Designing a minibinder against an Evansella hemerythrin domain protein

The target is the hemerythrin HHE cation binding domain protein from Evansella.

Target sequence: MTEFHGCLHSGIIKPEVYCEAIQQLLEEHTVLRKEMTNFYYLASQLAYEPKRKDRHELLKNLANQIETFHKNIVAHSIKEGSYLFDVVAKYIGREDGPIEVMEKEHQIVKRHLNQFLKKYPNINGNIPEDIRELTSHIAAVFHTLTDHILKEEEVLFPLAEELLSDAEKNMLEDRFKEIKVY

Starting binder sequence: SRRRPRELLRRLLRSGRGRRRVVRLLQALFQAISSSSSSSSEAIESAFDFFYRALEYIEKKER

Backbone model:
Amino acid sequence: MTEFHGCLHSGIIKPEVYCEAIQQLLEEHTVLRKEMTNFYYLASQLAYEPKRKDRHELLKNLANQIETFHKNIVAHSIKEGSYLFDVVAKYIGREDGPIEVMEKEHQIVKRHLNQFLKKYPNINGNIPEDIRELTSHIAAVFHTLTDHILKEEEVLFPLAEELLSDAEKNMLEDRFKEIKVY
Amino acid sequence: SRRRPRELLRRLLRSGRGRRRVVRLLQALFQAISSSSSSSSEAIESAFDFFYRALEYIEKKER
């Protein structure tokens, strides 16, 4: 039994059940959104009050959270960029469309995370402008990924579930097992 | 076929012209969602409604 959310006139019909590969990506999104909420709250506190007494402790905490997030998002992004987007591109193309947009957003996120990690050890925590510059990278990551994830959940994942063959879905599931192992 | 998004999308994606039109509609949907990321579900629902009506129009012309 399958119940569509909304009528045909209200959008792309989301399946009630996704294949295992896409379900895994959705479960990872839940964890990633929690991490993003946590580090964005922290970065926002620093940006709003860059002279607060506990700023050095908060900066260290933020950097630790970003290092953990970076590892998690890299693994997640490989599943999407190396496998999911590759098979979806067979149906809608890789260039000049949604897949190119998503791939560029992955690069934007990667660039800002790398800039944060490069700059953090060298900033002066007593200069508000240094703190604001550093946290601006985190804001860019948060806003880009929030938008990116929404487009995946509302458009690309339903599209992939509709378009991909059972063989392609099984291949994704198998490939994803290899990535999460470290 | 007002009810078969999978069949409609597959049919339109078979031709280069149909594929380009579908891809442009997907891009427009992306833009609408991105513009509404501060949370208007009505705007997102309207964008999906336009997307499906545009697909039906394209199918009618491509048949």

Every structure here is a prediction, and every binding outcome is inferred from those structures rather than measured.

The first variant makes two changes to the binder, Leu13→Tyr in helix 1 and Leu29→Gln in helix 2. Leu13 rests against the target's Ile92 and Leu163, and Leu29 against its Val155. Computed binding drops sharply, and the starting design remains the current lead. The variant cannot be placed reliably on the target. Both changes bring polar groups to greasy contacts, which may be the trouble, but their effects cannot be separated.

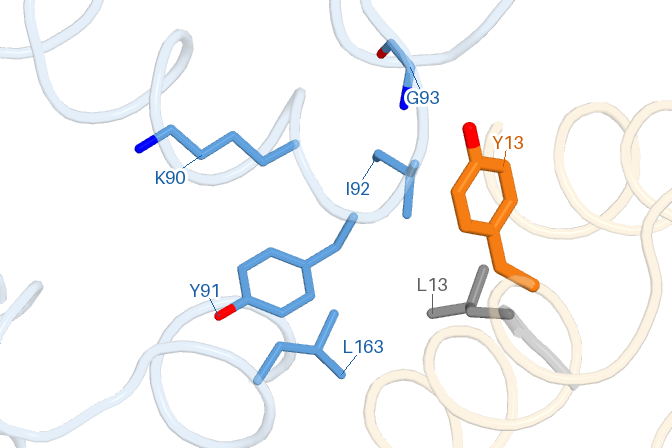
Leu13→Tyr overlaid on the earlier pose, with the old side chain in gray, the new one in orange and target residues, including Tyr91, Ile92 and Leu163, in blue. Dashes in these pictures mark polar contacts in a single prediction; some don't hold up in repeat predictions, and the text doesn't count them.

Arg3→Ser alters a residue near the start of helix 1 that has no stable contact with the target. The variant ranks about the same and is not kept. Serine finds no steady partner either, and the binder's Tyr52 loses contact with target Gly11. The long, charged side chain seems to contribute little here.

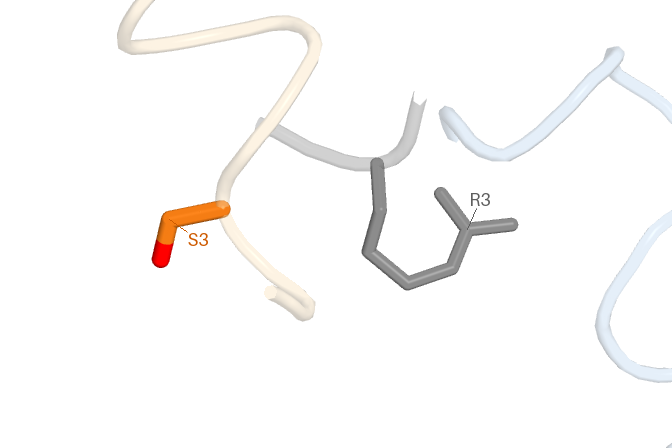
Arg3→Ser, with the old binder overlaid on the new pose and no target residue near enough to draw.

Next, Ser34→Phe in helix 2 comes with Glu45→Met in helix 3. Ser34 hydrogen-bonds to the target's Asp147, while Glu45 only grazes its Ser10. This pair is predicted to bind far more weakly and is dropped. No dependable binding arrangement emerges. Phenylalanine cannot make serine's hydrogen bond and puts a bulky ring beside a charged group, a plausible cost, though the methionine may share the blame.

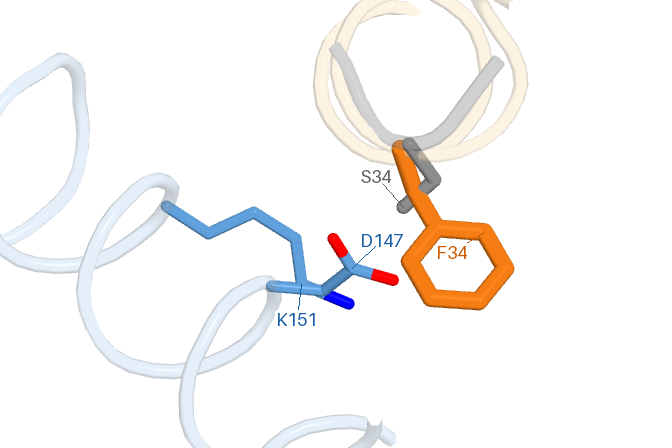
Ser34→Phe beside the target's Asp147 and Lys151.

Leu13→Phe changes only the helix 1 leucine that lies against target Ile92 and Leu163. It ranks worse, so leucine stays. The ring reaches the same partners, while the binder's Phe48 trades target Gly11 for His9. These contacts do not clearly explain the decline; perhaps a branched side chain fits this spot better than a flat ring.

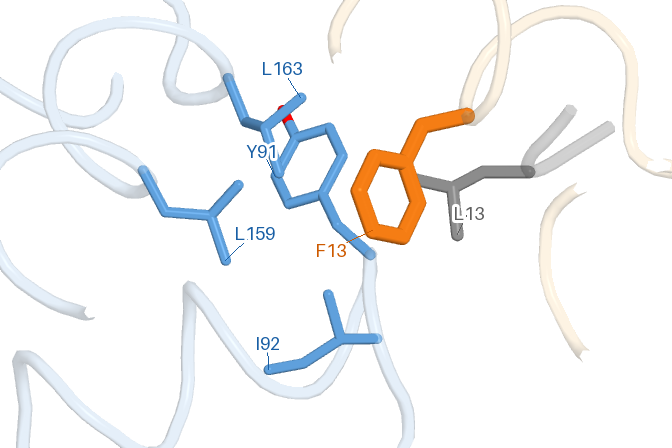
Leu13→Phe with the target's Tyr91, Ile92, Leu159 and Leu163.

In helix 2, Leu26→Arg replaces a side chain nestled against the target's Ile92 and Pro98. Computed binding goes down steeply, leaving the current lead in place. The prediction no longer settles on a bound position. The likely reason is that arginine brings a charge into a hydrophobic patch, where little can compensate for the water it must shed.

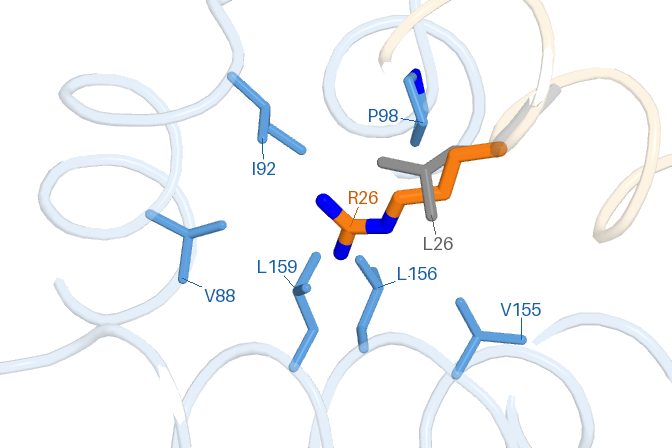
Leu26→Arg overlaid on the earlier pose, among target residues including Ile92, Pro98, Val155 and Leu159.

Asp49→Glu lengthens an acidic side chain in helix 3 that just brushes the target's His9 and Ser10. The ranking hardly moves, and the change is not adopted. Glu49 has no lasting contact, as might be expected at the edge of the interface. Elsewhere, the binder's Ser37 gains a hydrogen bond to target Asp147, and its Tyr52 slips off target Gly11.

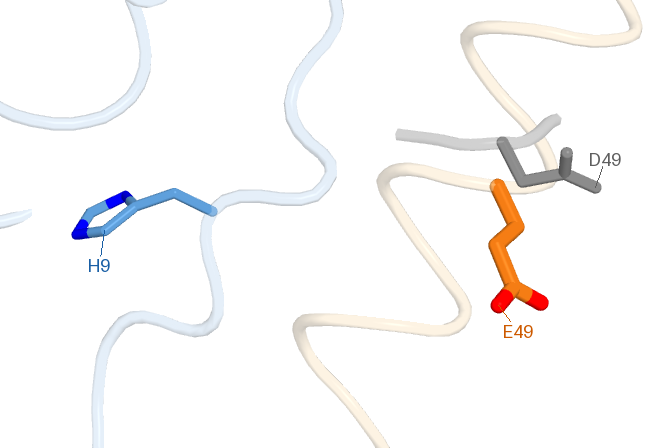
Asp49→Glu near the target's His9.

Another variant combines Val23→Ala in helix 2 with Tyr52→Phe in helix 3. Val23 touches the target's Ile92, while Tyr52 lies against target Gly11 and Ile12 and hydrogen-bonds to the backbone of Ile13. Predicted binding is essentially unchanged, and so the current lead stands. Ala23 only skims the target, Phe52 keeps the ring's contacts without the hydrogen bond, and the binder's Gln27 picks up target Val101. Valine's bulk and tyrosine's hydroxyl both look dispensable, unless opposing effects cancel.

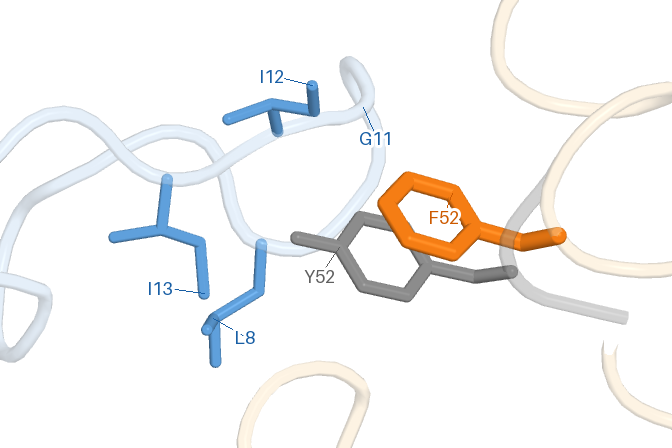
Tyr52→Phe with the target's Leu8, Gly11, Ile12 and Ile13.

Phe30→Gln swaps out a helix 2 ring that sits among the target's Pro98, Val101, Met102, Lys151 and Val155. The variant ranks far worse and is set aside. It has no trustworthy placement on the target, probably because a smaller, polar amide cannot cover the broad nonpolar surface that the ring does.

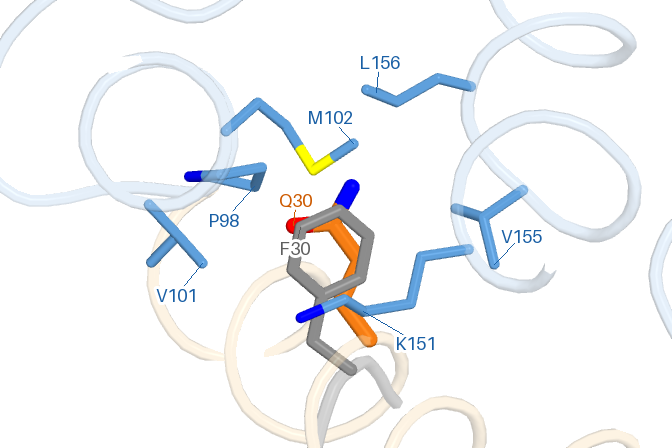
Phe30→Gln overlaid on the earlier pose, with target residues including Pro98, Val101, Met102 and Val155.

Leu26→Phe puts an aromatic ring in place of the helix 2 leucine that meets target Ile92 and Pro98. The result is predicted to bind much more weakly, and Leu26 is retained. As with arginine, no convincing complex forms. Since phenylalanine is hydrophobic too, this site appears to select for size and shape as well as greasiness.

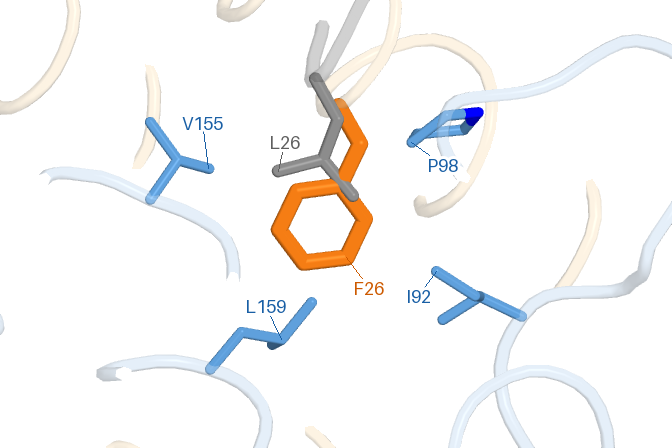
Leu26→Phe with the target's Ile92, Pro98, Val155 and Leu159.

In helix 3, Phe48→Trp enlarges a ring that contacts the target's Gly11, Ile12, Glu154 and Val155. Computed binding goes up, and this variant becomes the current lead. Trp48 stays against Val155 and forms a hydrogen bond to the backbone of Glu154, while giving up Gly11 and Ile12. Its neighbors adjust too: binder Ile44 now meets target Glu154, binder Tyr52 shifts its packing from target Gly11 to Ile13, and binder Ile33 loses target Lys151. The gain plausibly comes from tryptophan's ring NH, which supplies a hydrogen bond donor that phenylalanine lacks while preserving a large nonpolar face.

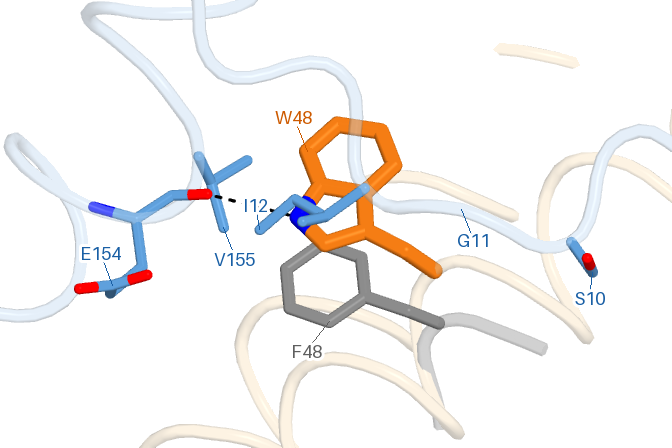
Phe48→Trp with the target's Ser10, Gly11, Ile12, Glu154 and Val155.

With Trp48 in place, Arg3→Pro in helix 1 is paired with Asp49→Glu in helix 3. Arg3 has no regular partner on the target, and Asp49 lightly touches target His9. The pair ranks level with the current lead and is not carried forward. Neither new residue engages the target steadily, which fits the earlier tolerance at both positions. The binder's Pro5 gains target Gly11, while its Tyr52 loses target Ile13.

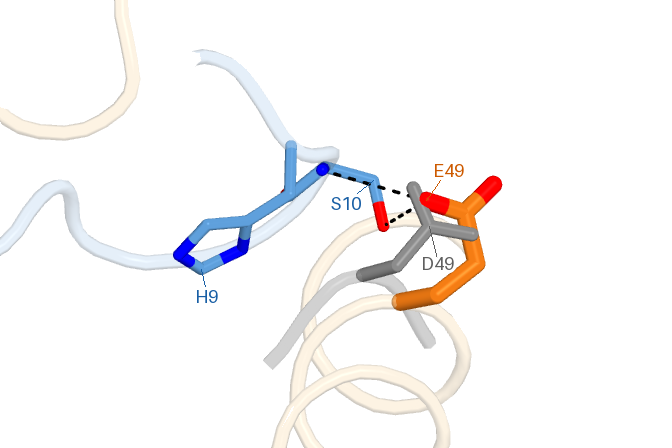
Asp49→Glu near the target's His9 and Ser10.

Ser41→Arg places a long, positive side chain at a helix 3 position that makes no consistent target contact. Computed binding holds steady, so serine stays. Arg41 forms a salt bridge with the target's Glu154 but also approaches its positively charged Lys14. Attraction and repulsion may offset each other, and salt bridges exposed to water often add little anyway.

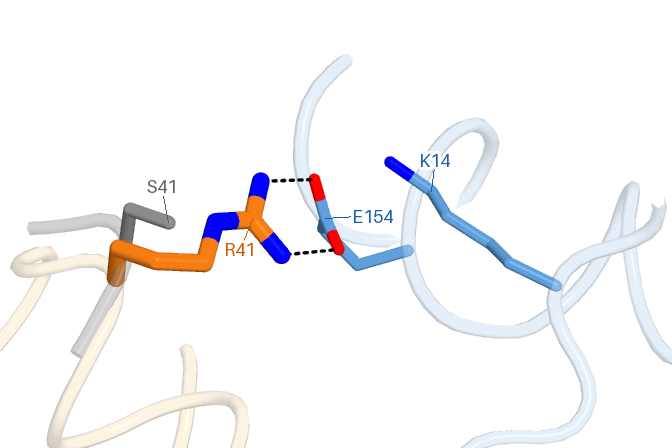
Ser41→Arg with the target's Lys14 and Glu154.

Trp48→Tyr exchanges the helix 3 ring that leans on target Val155 and bonds to the backbone of Glu154. This variant ranks far worse, and the current lead keeps its tryptophan. Tyr48 hydrogen-bonds to both the backbone and the side chain of Glu154 and touches target Gly11, but it loses Val155. The whole binder shifts, bringing its Phe30 against target Leu156. Phenylalanine and tryptophan both reach Val155, so the added hydrogen bonding seems a poor trade for that packing and the earlier pose.

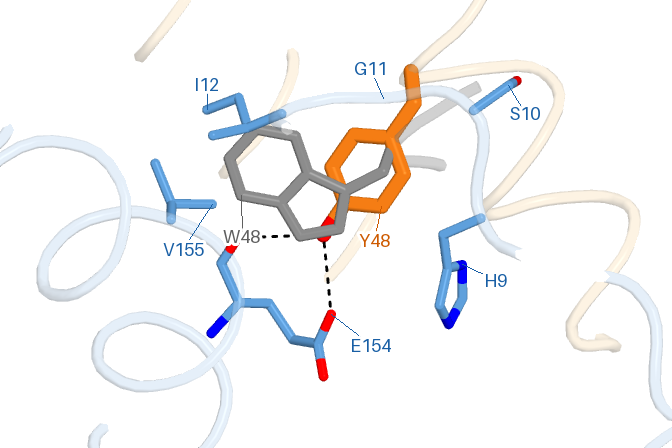
Trp48→Tyr with target residues including Gly11, Glu154 and Val155.

Phe30→Asp puts a short acid in helix 2, where the ring spans target Pro98, Val101, Met102, Lys151 and Val155. Predicted binding falls a long way, and the change is discarded. The binder finds no well-defined position. As with glutamine, losing the ring's packing is the likely cause, here with the added cost of burying a charge.

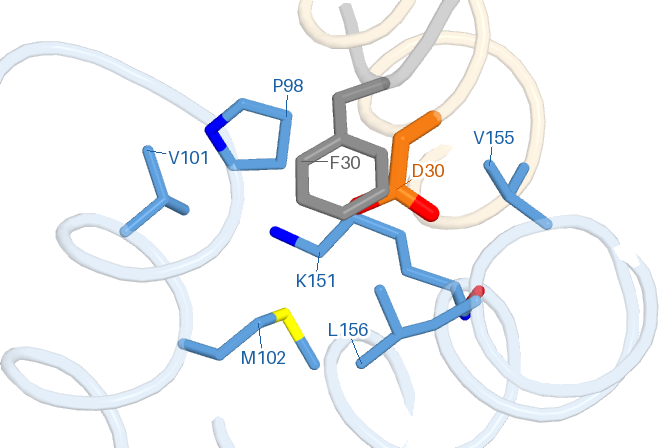
Phe30→Asp overlaid on the earlier pose, with target residues including Pro98, Met102, Lys151 and Val155.

Ser34→Lys replaces the helix 2 serine that hydrogen-bonds to the target's Asp147. The variant is predicted to bind more weakly and is not kept. Despite their opposite charges, Lys34 makes only glancing contact with Asp147, and the binder's Arg10 loses both its hydrogen bond and its packing with target Leu163. A short hydroxyl side chain apparently suits this spacing better than a long, flexible one.

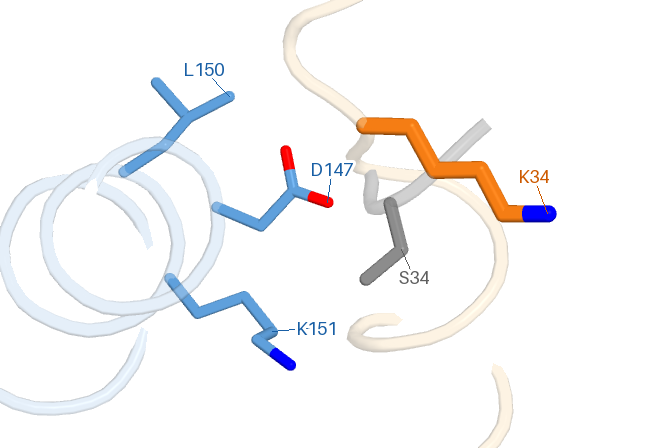
Ser34→Lys with the target's Asp147, Leu150 and Lys151.

Arg10→Val in helix 1 arrives together with Asp49→Tyr in helix 3. Arg10 hydrogen-bonds to the backbone of target Glu162 and Leu163 and lies against Leu163, whereas Asp49 merely grazes target His9. Computed binding goes down, and neither change is retained. Val10 touches Glu162 and Leu163 without those hydrogen bonds, and Tyr49 finds no stable partner. The binder's Arg6 and Leu9 gain contacts with target Ile13 and Leu159 respectively, but its Leu26 comes away from target Ile92, Pro98 and Leu159. The lost bonds and loosened packing could explain the result, though neither change is tested alone.

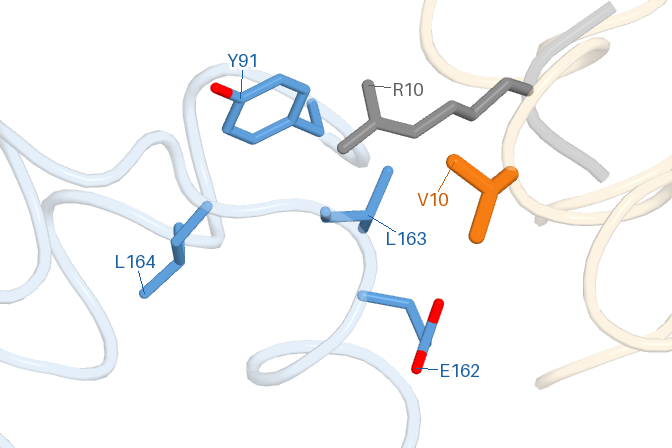
Arg10→Val with the target's Tyr91, Glu162, Leu163 and Leu164.

Arg6→Leu in helix 1 is combined with Tyr52→Phe in helix 3. In the current lead, Arg6 only brushes the target's Glu161 and Glu162, and Tyr52 rests on its Ile13. This variant is predicted to bind more tightly and takes over as the current lead. Leu6 settles against Glu162, while Phe52 is in faint contact with target His9 and Ile13. The binder's Arg10 gains a salt bridge to Glu162 and lets go of target Leu163. A better fit around Glu162 is a reasonable guess, since an earlier pair containing Tyr52→Phe makes little difference, but no variant isolates either change.

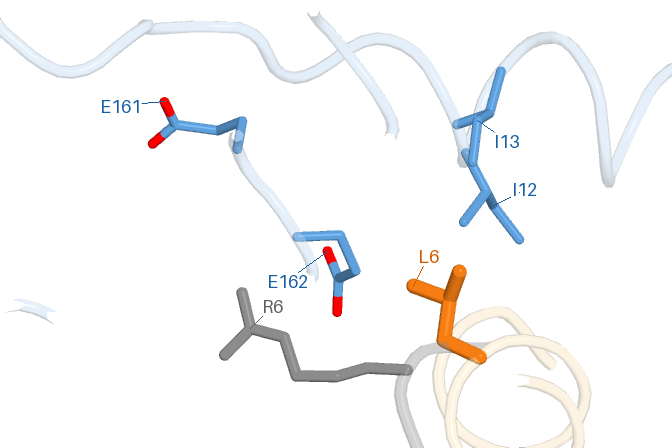
Arg6→Leu with the target's Ile12, Ile13, Glu161 and Glu162.

That variant is the best design overall. It carries Arg6→Leu, Phe48→Trp and Tyr52→Phe, ranks far better than the starting binder, and has a confidently predicted interface.

Final binder sequence: SRRRPLELLRRLLRSGRGRRRVVRLLQALFQAISSSSSSSSEAIESAWDFFFRALEYIEKKER

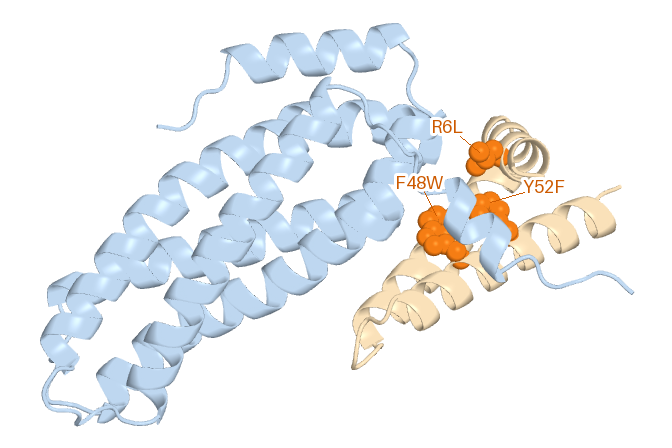
The final complex, with the target in pale blue, the binder in pale orange and the side chains that differ from the start as orange spheres.

Against this target, the predictions favor a closely fitted hydrophobic face on the binder's helix 2. That means an aromatic ring at position 30 over target Pro98, Val101, Met102, Lys151 and Val155, and a leucine at position 26 against target Ile92, Pro98 and Leu159. The binder's Leu29 and Ile33 extend this face to target Val155 and Leu150, and its small, polar Ser34 bonds to target Asp147.

On the flanking helices, they favor tryptophan at position 48, which both covers target Val155 and bonds to the Glu154 backbone, and leucine at position 13 against target Leu163. Binder Leu6 and Arg10 around target Glu162 also look favorable, though that evidence comes from paired changes. Binder positions 3, 41 and 49 offer little predicted gain with the residues tried.

The changes to avoid, by these predictions, are polar or charged side chains in the hydrophobic center, aromatic rings in place of binder Leu13 or Leu26, long or bulky replacements for Ser34, and tyrosine at position 48, where extra hydrogen bonding comes at the expense of nonpolar packing.